Target, a phage tail assembly chaperone-like domain-containing protein from Ketogulonicigenium vulgare: MTVVNIEIRDAAGTVLNRIAVEESDAPQFVPEGGSFAVLGAASAAMDGLRAERDRRLAASDRYVLPDYPQSDEARVAWLAYRQALRDLPEATADPAQLVWPAGPG

Starting design, a 90-residue minibinder: SEEEEFKKVAKKFIKEMQEIAKKYGLTQNTILEAYEDEDGEYEWRLTIEMFDEDGNELLYLKYEGNYGDMEKEFEELLNDEDFFDRFRRR

Structure prediction before any mutation:
């Protein structure tokens, strides 16, 4: 198994990128002075989770456009929903048993 | 091979987007994967997202299929002033 989840950090320790790639490819993405960490093996179930998460992010793109007509509270709710989606791969121990966040709308 | 050529172009693109993310203080999410379509042909998918410090998603890109002119599209995007305006309005 060579495909892994990689976290790329800059020299200040700020996360720049999270990449699902072969482990041998990880060093080329590290910026000068930065580092990477292998978070775990990518799996078919986790790949499915990330693909569905991406689809749900794409379906909600319009609600976070700067000029989308909505209240500030609605915008905050959509941002929180999308943050929960972004965090799912790291928060999920068993992709087969995960519970998807409910959208605000 | 087509796989090696797609990966080469995709990796270059990922690195260039990573530098943009660093410049504007964004966090990037990247998925580079392959799948076999219904005709039995391999297709590659590259997904790139960028988020600000507050978790707002400022960019969502997805490229699917053969690599085609992806390198030219990437260069045109990087020269597009409207693309960069999305990061400055925040």
């Amino acid at each position: 198994m060579t495909v892994v989840n990689i976290e790329i950090r800059d020299a200040a320790g700020t996360v720049l990128n999270r990449i699902a790639v072969e482990e041998s490819d990880a060093p080329q993405f590290v910026p000068e002075g930065g580092s990477f960490a292998v978070l775990g093996a990518a799996s078919a179930a986790m790949d499915g989770l990330r693909a569905e998460r991406d689809r749900r992010l794409a379906a909600s793109d319009r609600y976070v456009l700067p000029d989308y007509p909505q209240s500030d509270e609605a915008r905050v709710a959509w941002l929180a929903y999308r943050q929960a989606l972004r965090d799912l791969p790291e928060a999920t121990a068993d992709p087969a048993q995960l519970v998807w966040p409910a959208g605000p709308g | 091979s087509e796989e090696e050529e797609f990966k080469k172009v995709a990796k270059k693109f990922i690195k260039e987007m990573q530098e943009i993310a660093k410049k504007y203080g964004l966090t990037q999410n990247t998925i580079l994967e392959a799948y076999e379509d219904e005709d039995g042909e391999y297709e590659w998918r590259l997904t790139i997202e960028m988020f600000d410090e507050d978790g707002n998603e400022l960019l969502y890109l997805k490229y699917e299929g053969n690599y085609g002119d992806m390198e030219k599209e990437f260069e045109e995007l990087l020269n597009d002033e409207d693309f960069f305006d999305r990061f400055r309005r925040r």

The site comprised a target strand, L16 to E22, and an adjacent helix bearing D25, Q28 and F29. Binder strand 1 paired with the target strand through backbone hydrogen bonds from Q28 and T30, while K11, I14, K15 and Q18 of binder helix 1 gathered around target F29. Farther along, binder F51 and E57 met target R86 and R82, respectively. All structures and binding effects described here were predicted by computation, and none was measured experimentally. Each mutant was compared with its parent, the best design up to that point.

I14M, in binder helix 1, had a negative predicted effect and was discarded. I14 had rested against target I19 and F29, whereas the mutant could not be placed reliably on the target. A compact, branched side chain may suit this hydrophobic patch better than the longer, more flexible methionine.

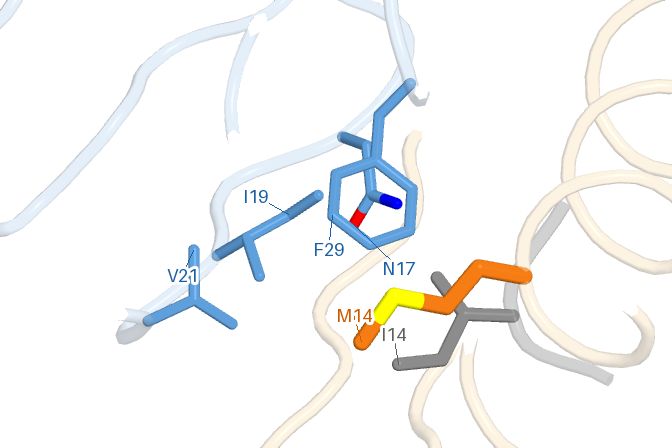
I14M overlaid on the parent's pose near target I19 and F29, with the old side chain gray, the new one orange and target residues blue. Only one of the repeated predictions is pictured each time, with dashes for its possible hydrogen bonds; the text counts only contacts that most of the models share.

K11I+Q28M improved predicted binding and became the parent. In helix 1, I11 gave up the lysine's salt bridge to target D25 but stayed against target Q28 and F29, plausibly giving the aromatic ring a more hydrophobic neighbor. Binder M28 preserved the backbone pairing with target L16 and R18. The pose shifted, adding salt bridges from binder K7 and K22 to target D25 and D10, respectively, and bringing binder I31 against target A20. Neither mutation was tested alone.

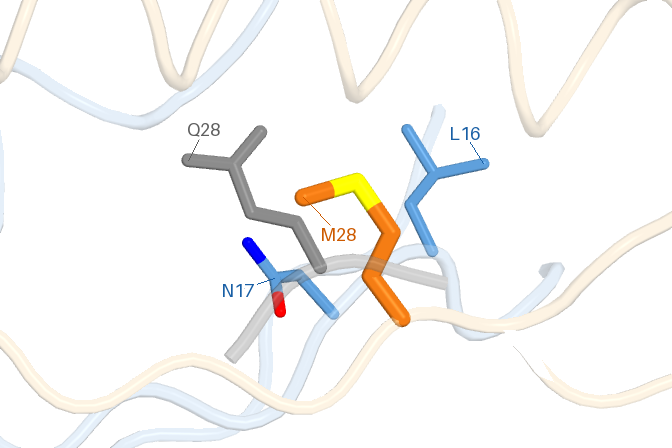
Q28M beside target L16 and N17.

With K15L, predicted binding was essentially unchanged, and the parent was kept. Leucine lost the lysine's hydrogen bond to the backbone of target Q28 but still lay against F29, suggesting that this helix 1 position could manage without the bond.

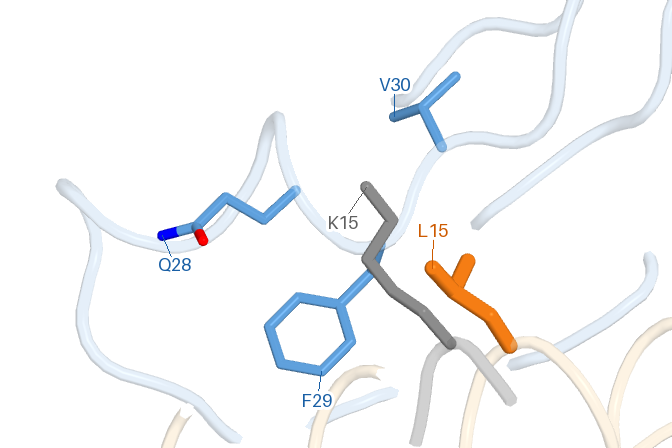
K15L near target Q28, F29 and V30.

N29E+E57Q+Y60R outperformed the parent in silico and replaced it. On strand 1, N29 had only grazed target N17 and R18, whereas E29 formed salt bridges with target R50 and R53. Binder Q57 brushed target D54, and R60 had no stable partner. The binder also shifted, bringing its L32, F51 and D54 against target V21, L57 and L79, respectively. Charge pairing with the two arginines was a plausible source of the gain, although the mutations were not separated.

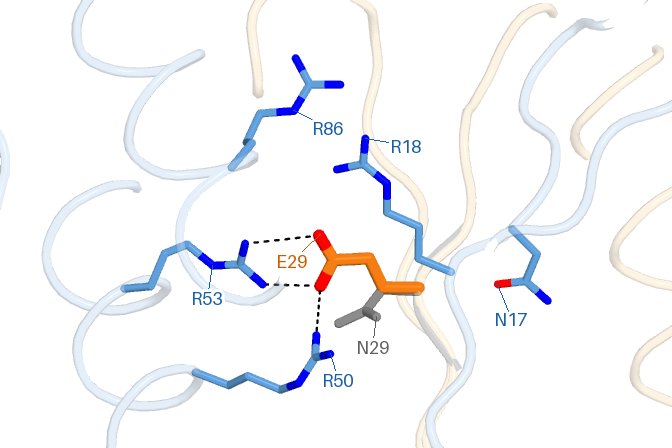
N29E near target N17, R18, R50 and R53, with the earlier binder overlaid on the new pose.

T47I left predicted affinity about the same and was not retained. Neither threonine nor isoleucine at this strand 2 position engaged the target consistently.

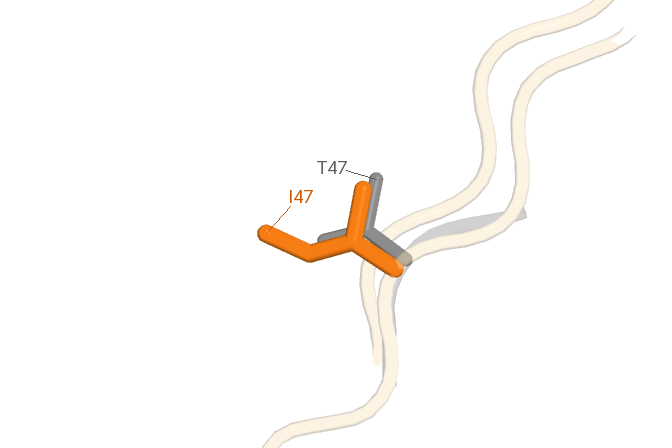
T47I, with no target residue near enough to draw.

The modelled interface improved with E33V, which was carried forward. On strand 1, E33 had sat near the like-charged target D47, while valine made a nonpolar contact with target V3. Binder I31 also gained contacts with target M46 and D47, and the backbone of binder T30 gained a hydrogen bond to target R50. Relief of repulsion and added hydrophobic contact may both have contributed.

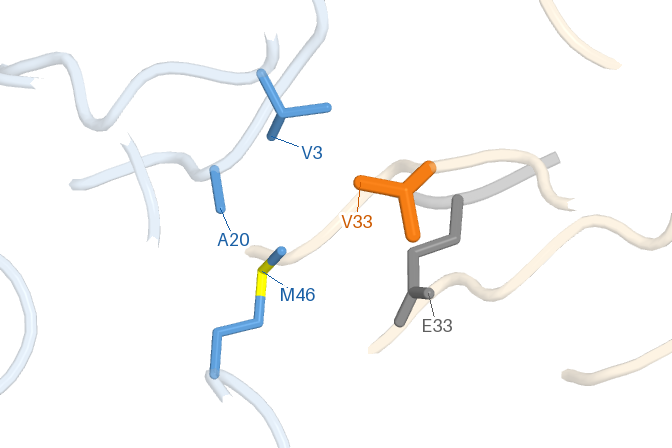
E33V near target V3, A20 and M46.

I31V+T47I+K62R lowered predicted affinity and was dropped. The shorter V31 still touched target A20 and R50 but no longer reached M46 or D47. Binder I47 only skimmed target D47, and R62 stayed clear of the target. A new salt bridge from binder R60 to target D54 did not rescue the mutant. Since T47I alone had been neutral, poorer packing at position 31 was a reasonable suspect.

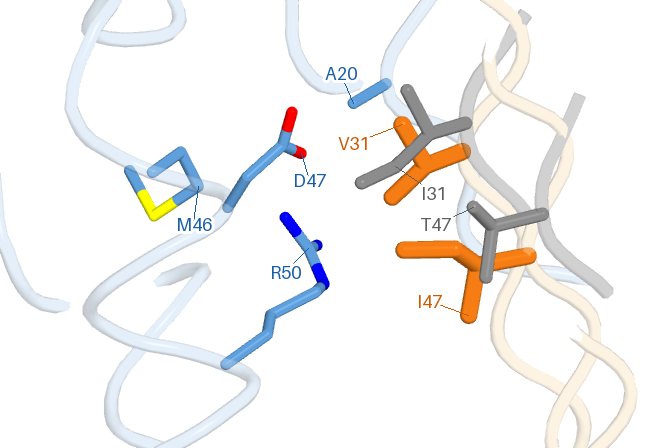
I31V and T47I with target A20, M46, D47 and R50.

G25K+E49K+K62R underperformed in silico, leaving the parent in place. Reversing the charge at strand 2 position 49 removed a salt bridge to target R53, and in the shifted pose binder E29 lost its bridge to R53 too. These losses apparently outweighed any relief of repulsion between binder E49 and target D54. Positions 25 and 62 had no lasting contacts before or after.

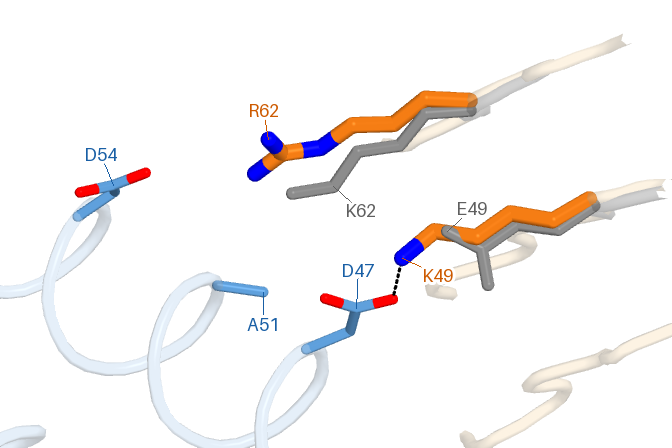
E49K and K62R with target D47, A51 and D54, the earlier binder overlaid on the new pose.

A34P reduced predicted binding and was rejected. Proline added a contact with target E22, but elsewhere on strand 1, binder M28 and T30 lost hydrogen bonds to target L16 and R50, and I31 left target M46. Proline restricts the backbone and lacks an amide hydrogen, so it may have distorted the pairing strand.

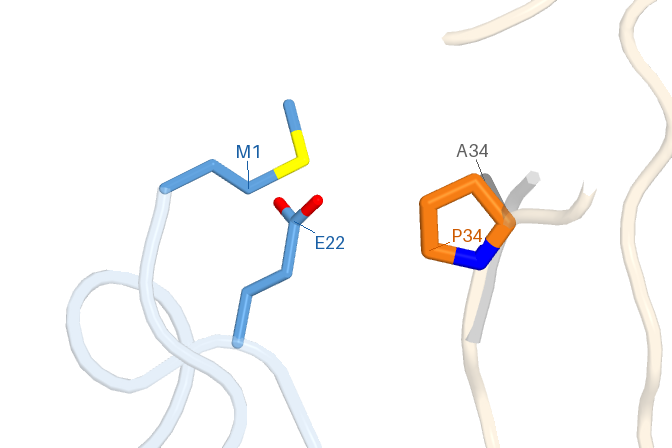
A34P beside target M1 and E22.

For E53L+D54E+R60S, the predicted effect was strongly negative, and the parent stood. Binder D54, in a loop, had formed a salt bridge with target R75, a contact with L79 and a backbone hydrogen bond to R82. Glutamate kept none of these despite its equal charge, and binder E29 also lost target R53. Positions 53 and 60 had offered little direct contact. The loop may depend on the shorter aspartate, though the other mutations could also have displaced it.

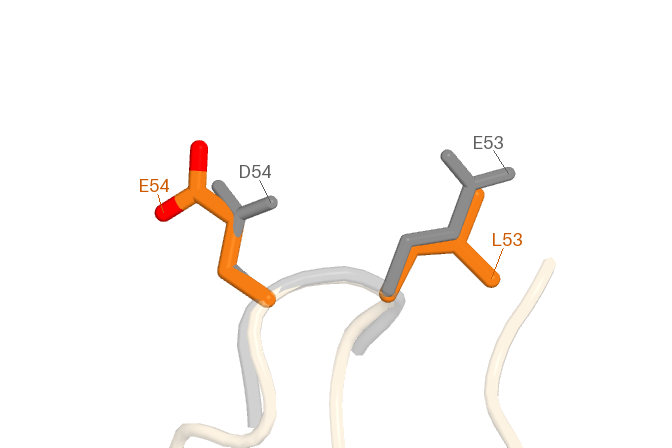
D54E and E53L, with the earlier binder overlaid on the new pose and no target residue near enough to draw.

Predicted affinity was much lower for M28F+E49D+G55R, which was discarded. F28 maintained the strand pairing, but the shorter D49 lost the salt bridge to target R53. In the loop, R55 gave up the glycine's backbone hydrogen bond to target R82 and placed a positive charge near target R18. The pose shifted, and salt bridges to target D10 and D47 disappeared. Both lost reach and new repulsion could have mattered.

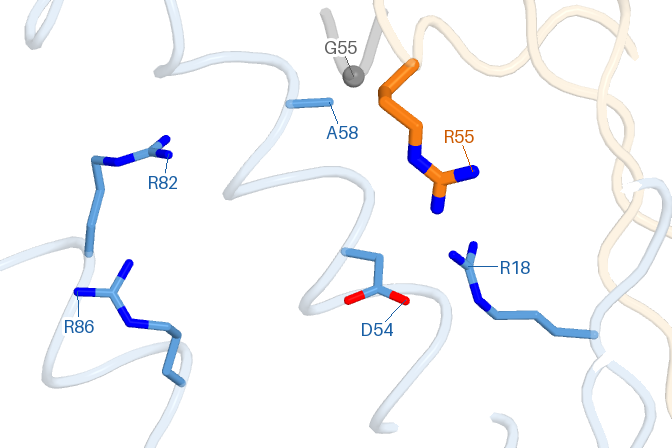
G55R with target R18, D54, R82 and R86.

The modelled interface deteriorated with K22R+M28L+E53D, so the parent was kept. R22 still touched target D10 and L16 but lacked the lysine's salt bridge to D10, and binder K15 lost contact with target F29. L28 preserved the strand pairing, while D53 made only a glancing contact with target R86. A looser fit along helix 1 was one possible explanation.

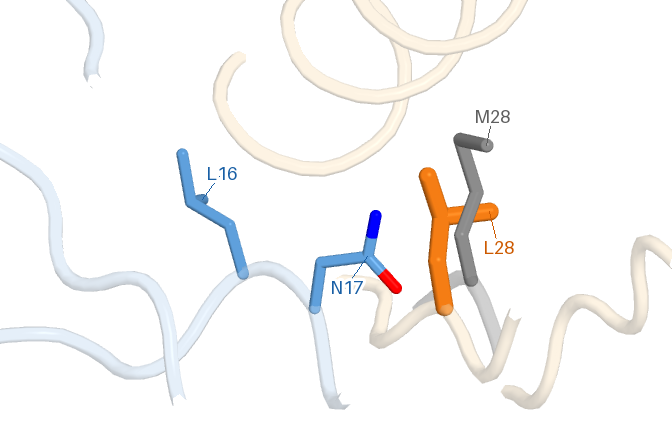
M28L beside target L16 and N17.

I14R sharply reduced predicted binding and was rejected. The parent's isoleucine lay against target F29, and no dependable pose emerged for the mutant. Together with I14M, this suggested that long, flexible side chains fitted poorly here, with a charge in the hydrophobic patch adding a further penalty.

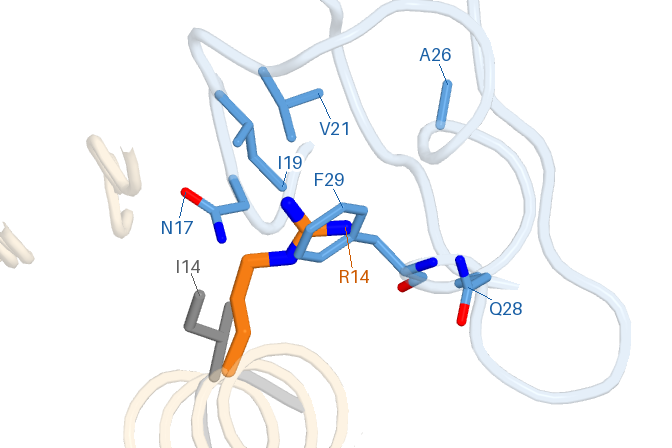
I14R overlaid on the parent's pose near target I19, V21 and F29.

K15L+R60F+F84Y had a negative predicted effect and was not adopted. L15 again kept target F29 while losing the hydrogen bond to target Q28, and neither new aromatic residue engaged the target. Binder T30 and I31 lost contacts with the target helix carrying M46, D47 and R50. Because K15L alone had been neutral, an indirect effect involving the other mutations seemed more likely.

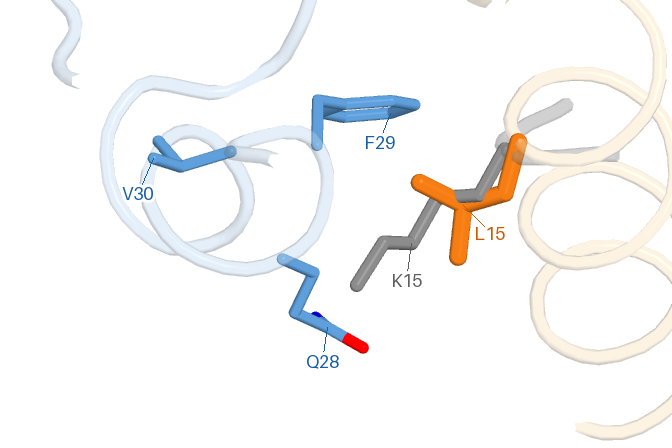
K15L with target Q28, F29 and V30.

K7L made no appreciable difference to predicted binding, and the parent remained. In helix 1, leucine still touched target D25 without the salt bridge, and binder K15 gained a hydrogen bond to the backbone of target V30. Binder M28, T30 and I31 lost their respective links to target L16, R50 and D47, so such losses alone were weak explanations for the decline of other mutants.

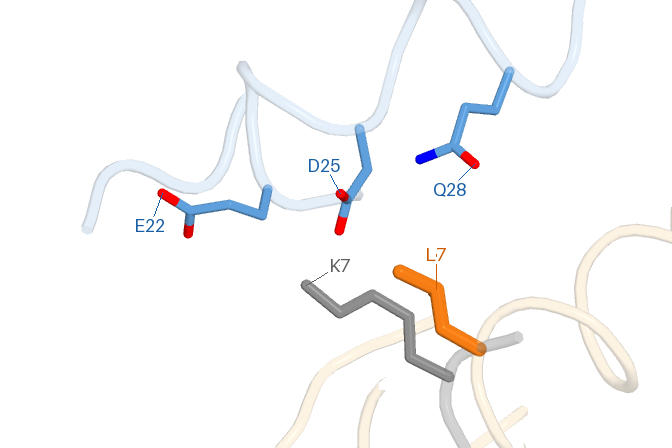
K7L near target E22, D25 and Q28.

I31V+K62R gave lower predicted affinity and was dropped. V31 retained only target A20, losing M46, D47 and R50, while R62 again found no partner. This supported a need for the extra carbon of isoleucine, but K62R accompanied I31V both times and could not be excluded as a cause.

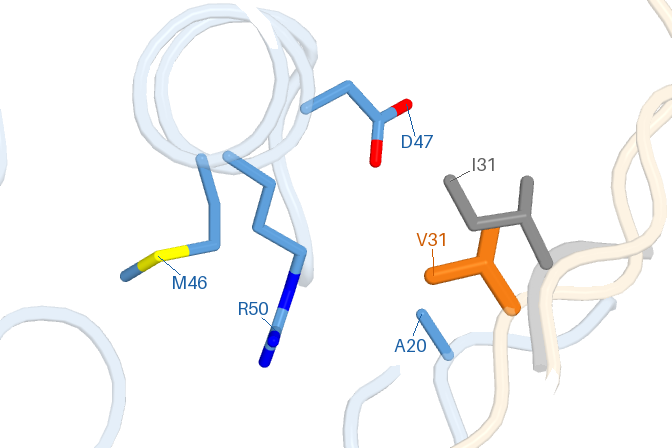
I31V with target A20, M46, D47 and R50.

R45G+Q57K underperformed the parent in silico and was set aside. Glycine removed the salt bridge from binder R45 to target D47, and binder I31 lost target M46 and D47. K57 turned a hydrogen bond with target D54 into a salt bridge, apparently too little to compensate. Glycine may also have loosened strand 2.

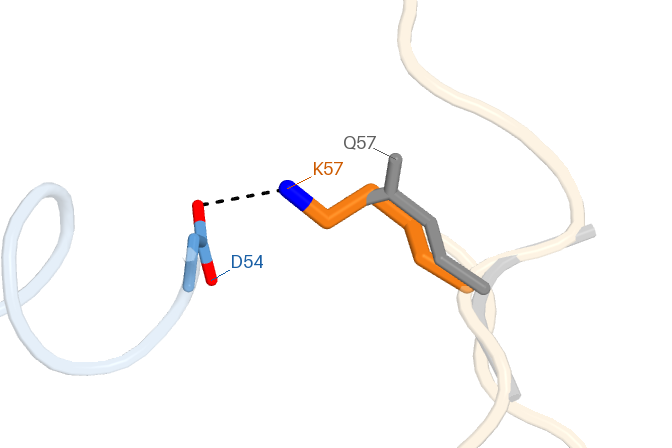
Q57K beside target D54.

Predicted binding was reduced by D39N+F74L, which was not retained. Neither loop position 39 nor helix 2 position 74 held a target contact before or after. The contacts lost elsewhere matched those lost in the neutral K7L mutant and did not explain the result.

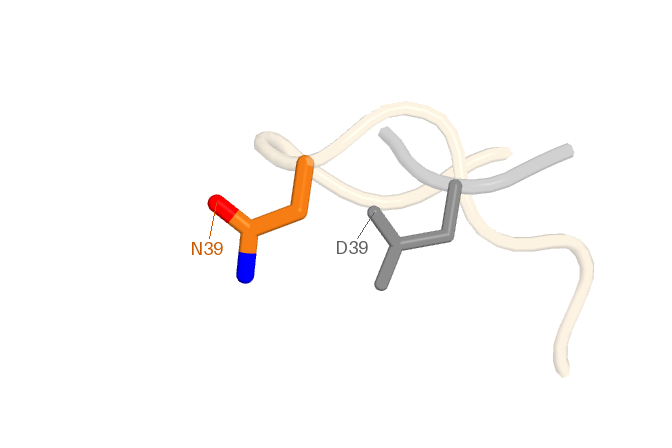
D39N, with the earlier binder overlaid on the new pose and no target residue near enough to draw.

The best design overall carried K11I+Q28M+N29E+E33V+E57Q+Y60R. It far outperformed the starting design in silico, and its interface was predicted with confidence.

Final design: SEEEEFKKVAIKFIKEMQEIAKKYGLTMETILVAYEDEDGEYEWRLTIEMFDEDGNQLLRLKYEGNYGDMEKEFEELLNDEDFFDRFRRR

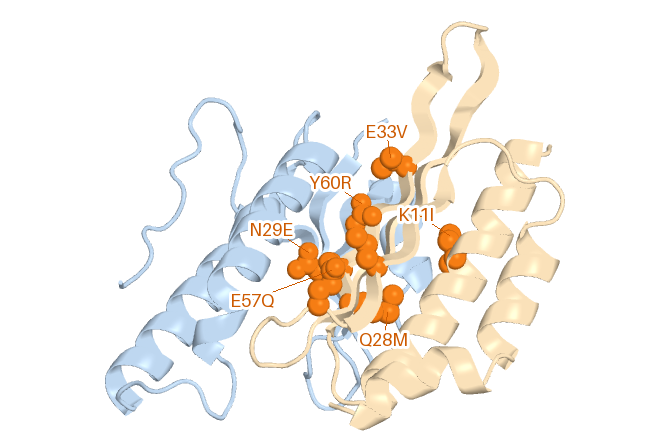
The final complex, with the target pale blue, the binder pale orange and side chains that differ from the start shown as orange spheres.

The predictions favored a binder whose strand 1 paired with target L16, R18 and A20 through the backbone of positions 28, 30 and 32, and whose helix 1 covered target F29 with branched hydrophobic side chains at 11 and especially 14. On the strand, they favored a small nonpolar residue over an acid at 33 and, less certainly, isoleucine at 31 to span target A20 and M46.

Around this core, the preferred design matched the target's charges: glutamates at binder 29 and 49 for the target's R50 and R53 patch, lysine at 22 for target D10, arginine at 45 for target D47, and an aspartate and glycine at 54 and 55 for target R75 and R82. These assignments rested on combined mutations, whereas single mutants showed that positions 7 and 15 tolerated leucine. The predictions argued against long or charged residues at 14 and proline at 34 and, more tentatively, against positive charge at 49 or 55 and changes in side-chain length at 22, 49 or 54, even with the charge preserved.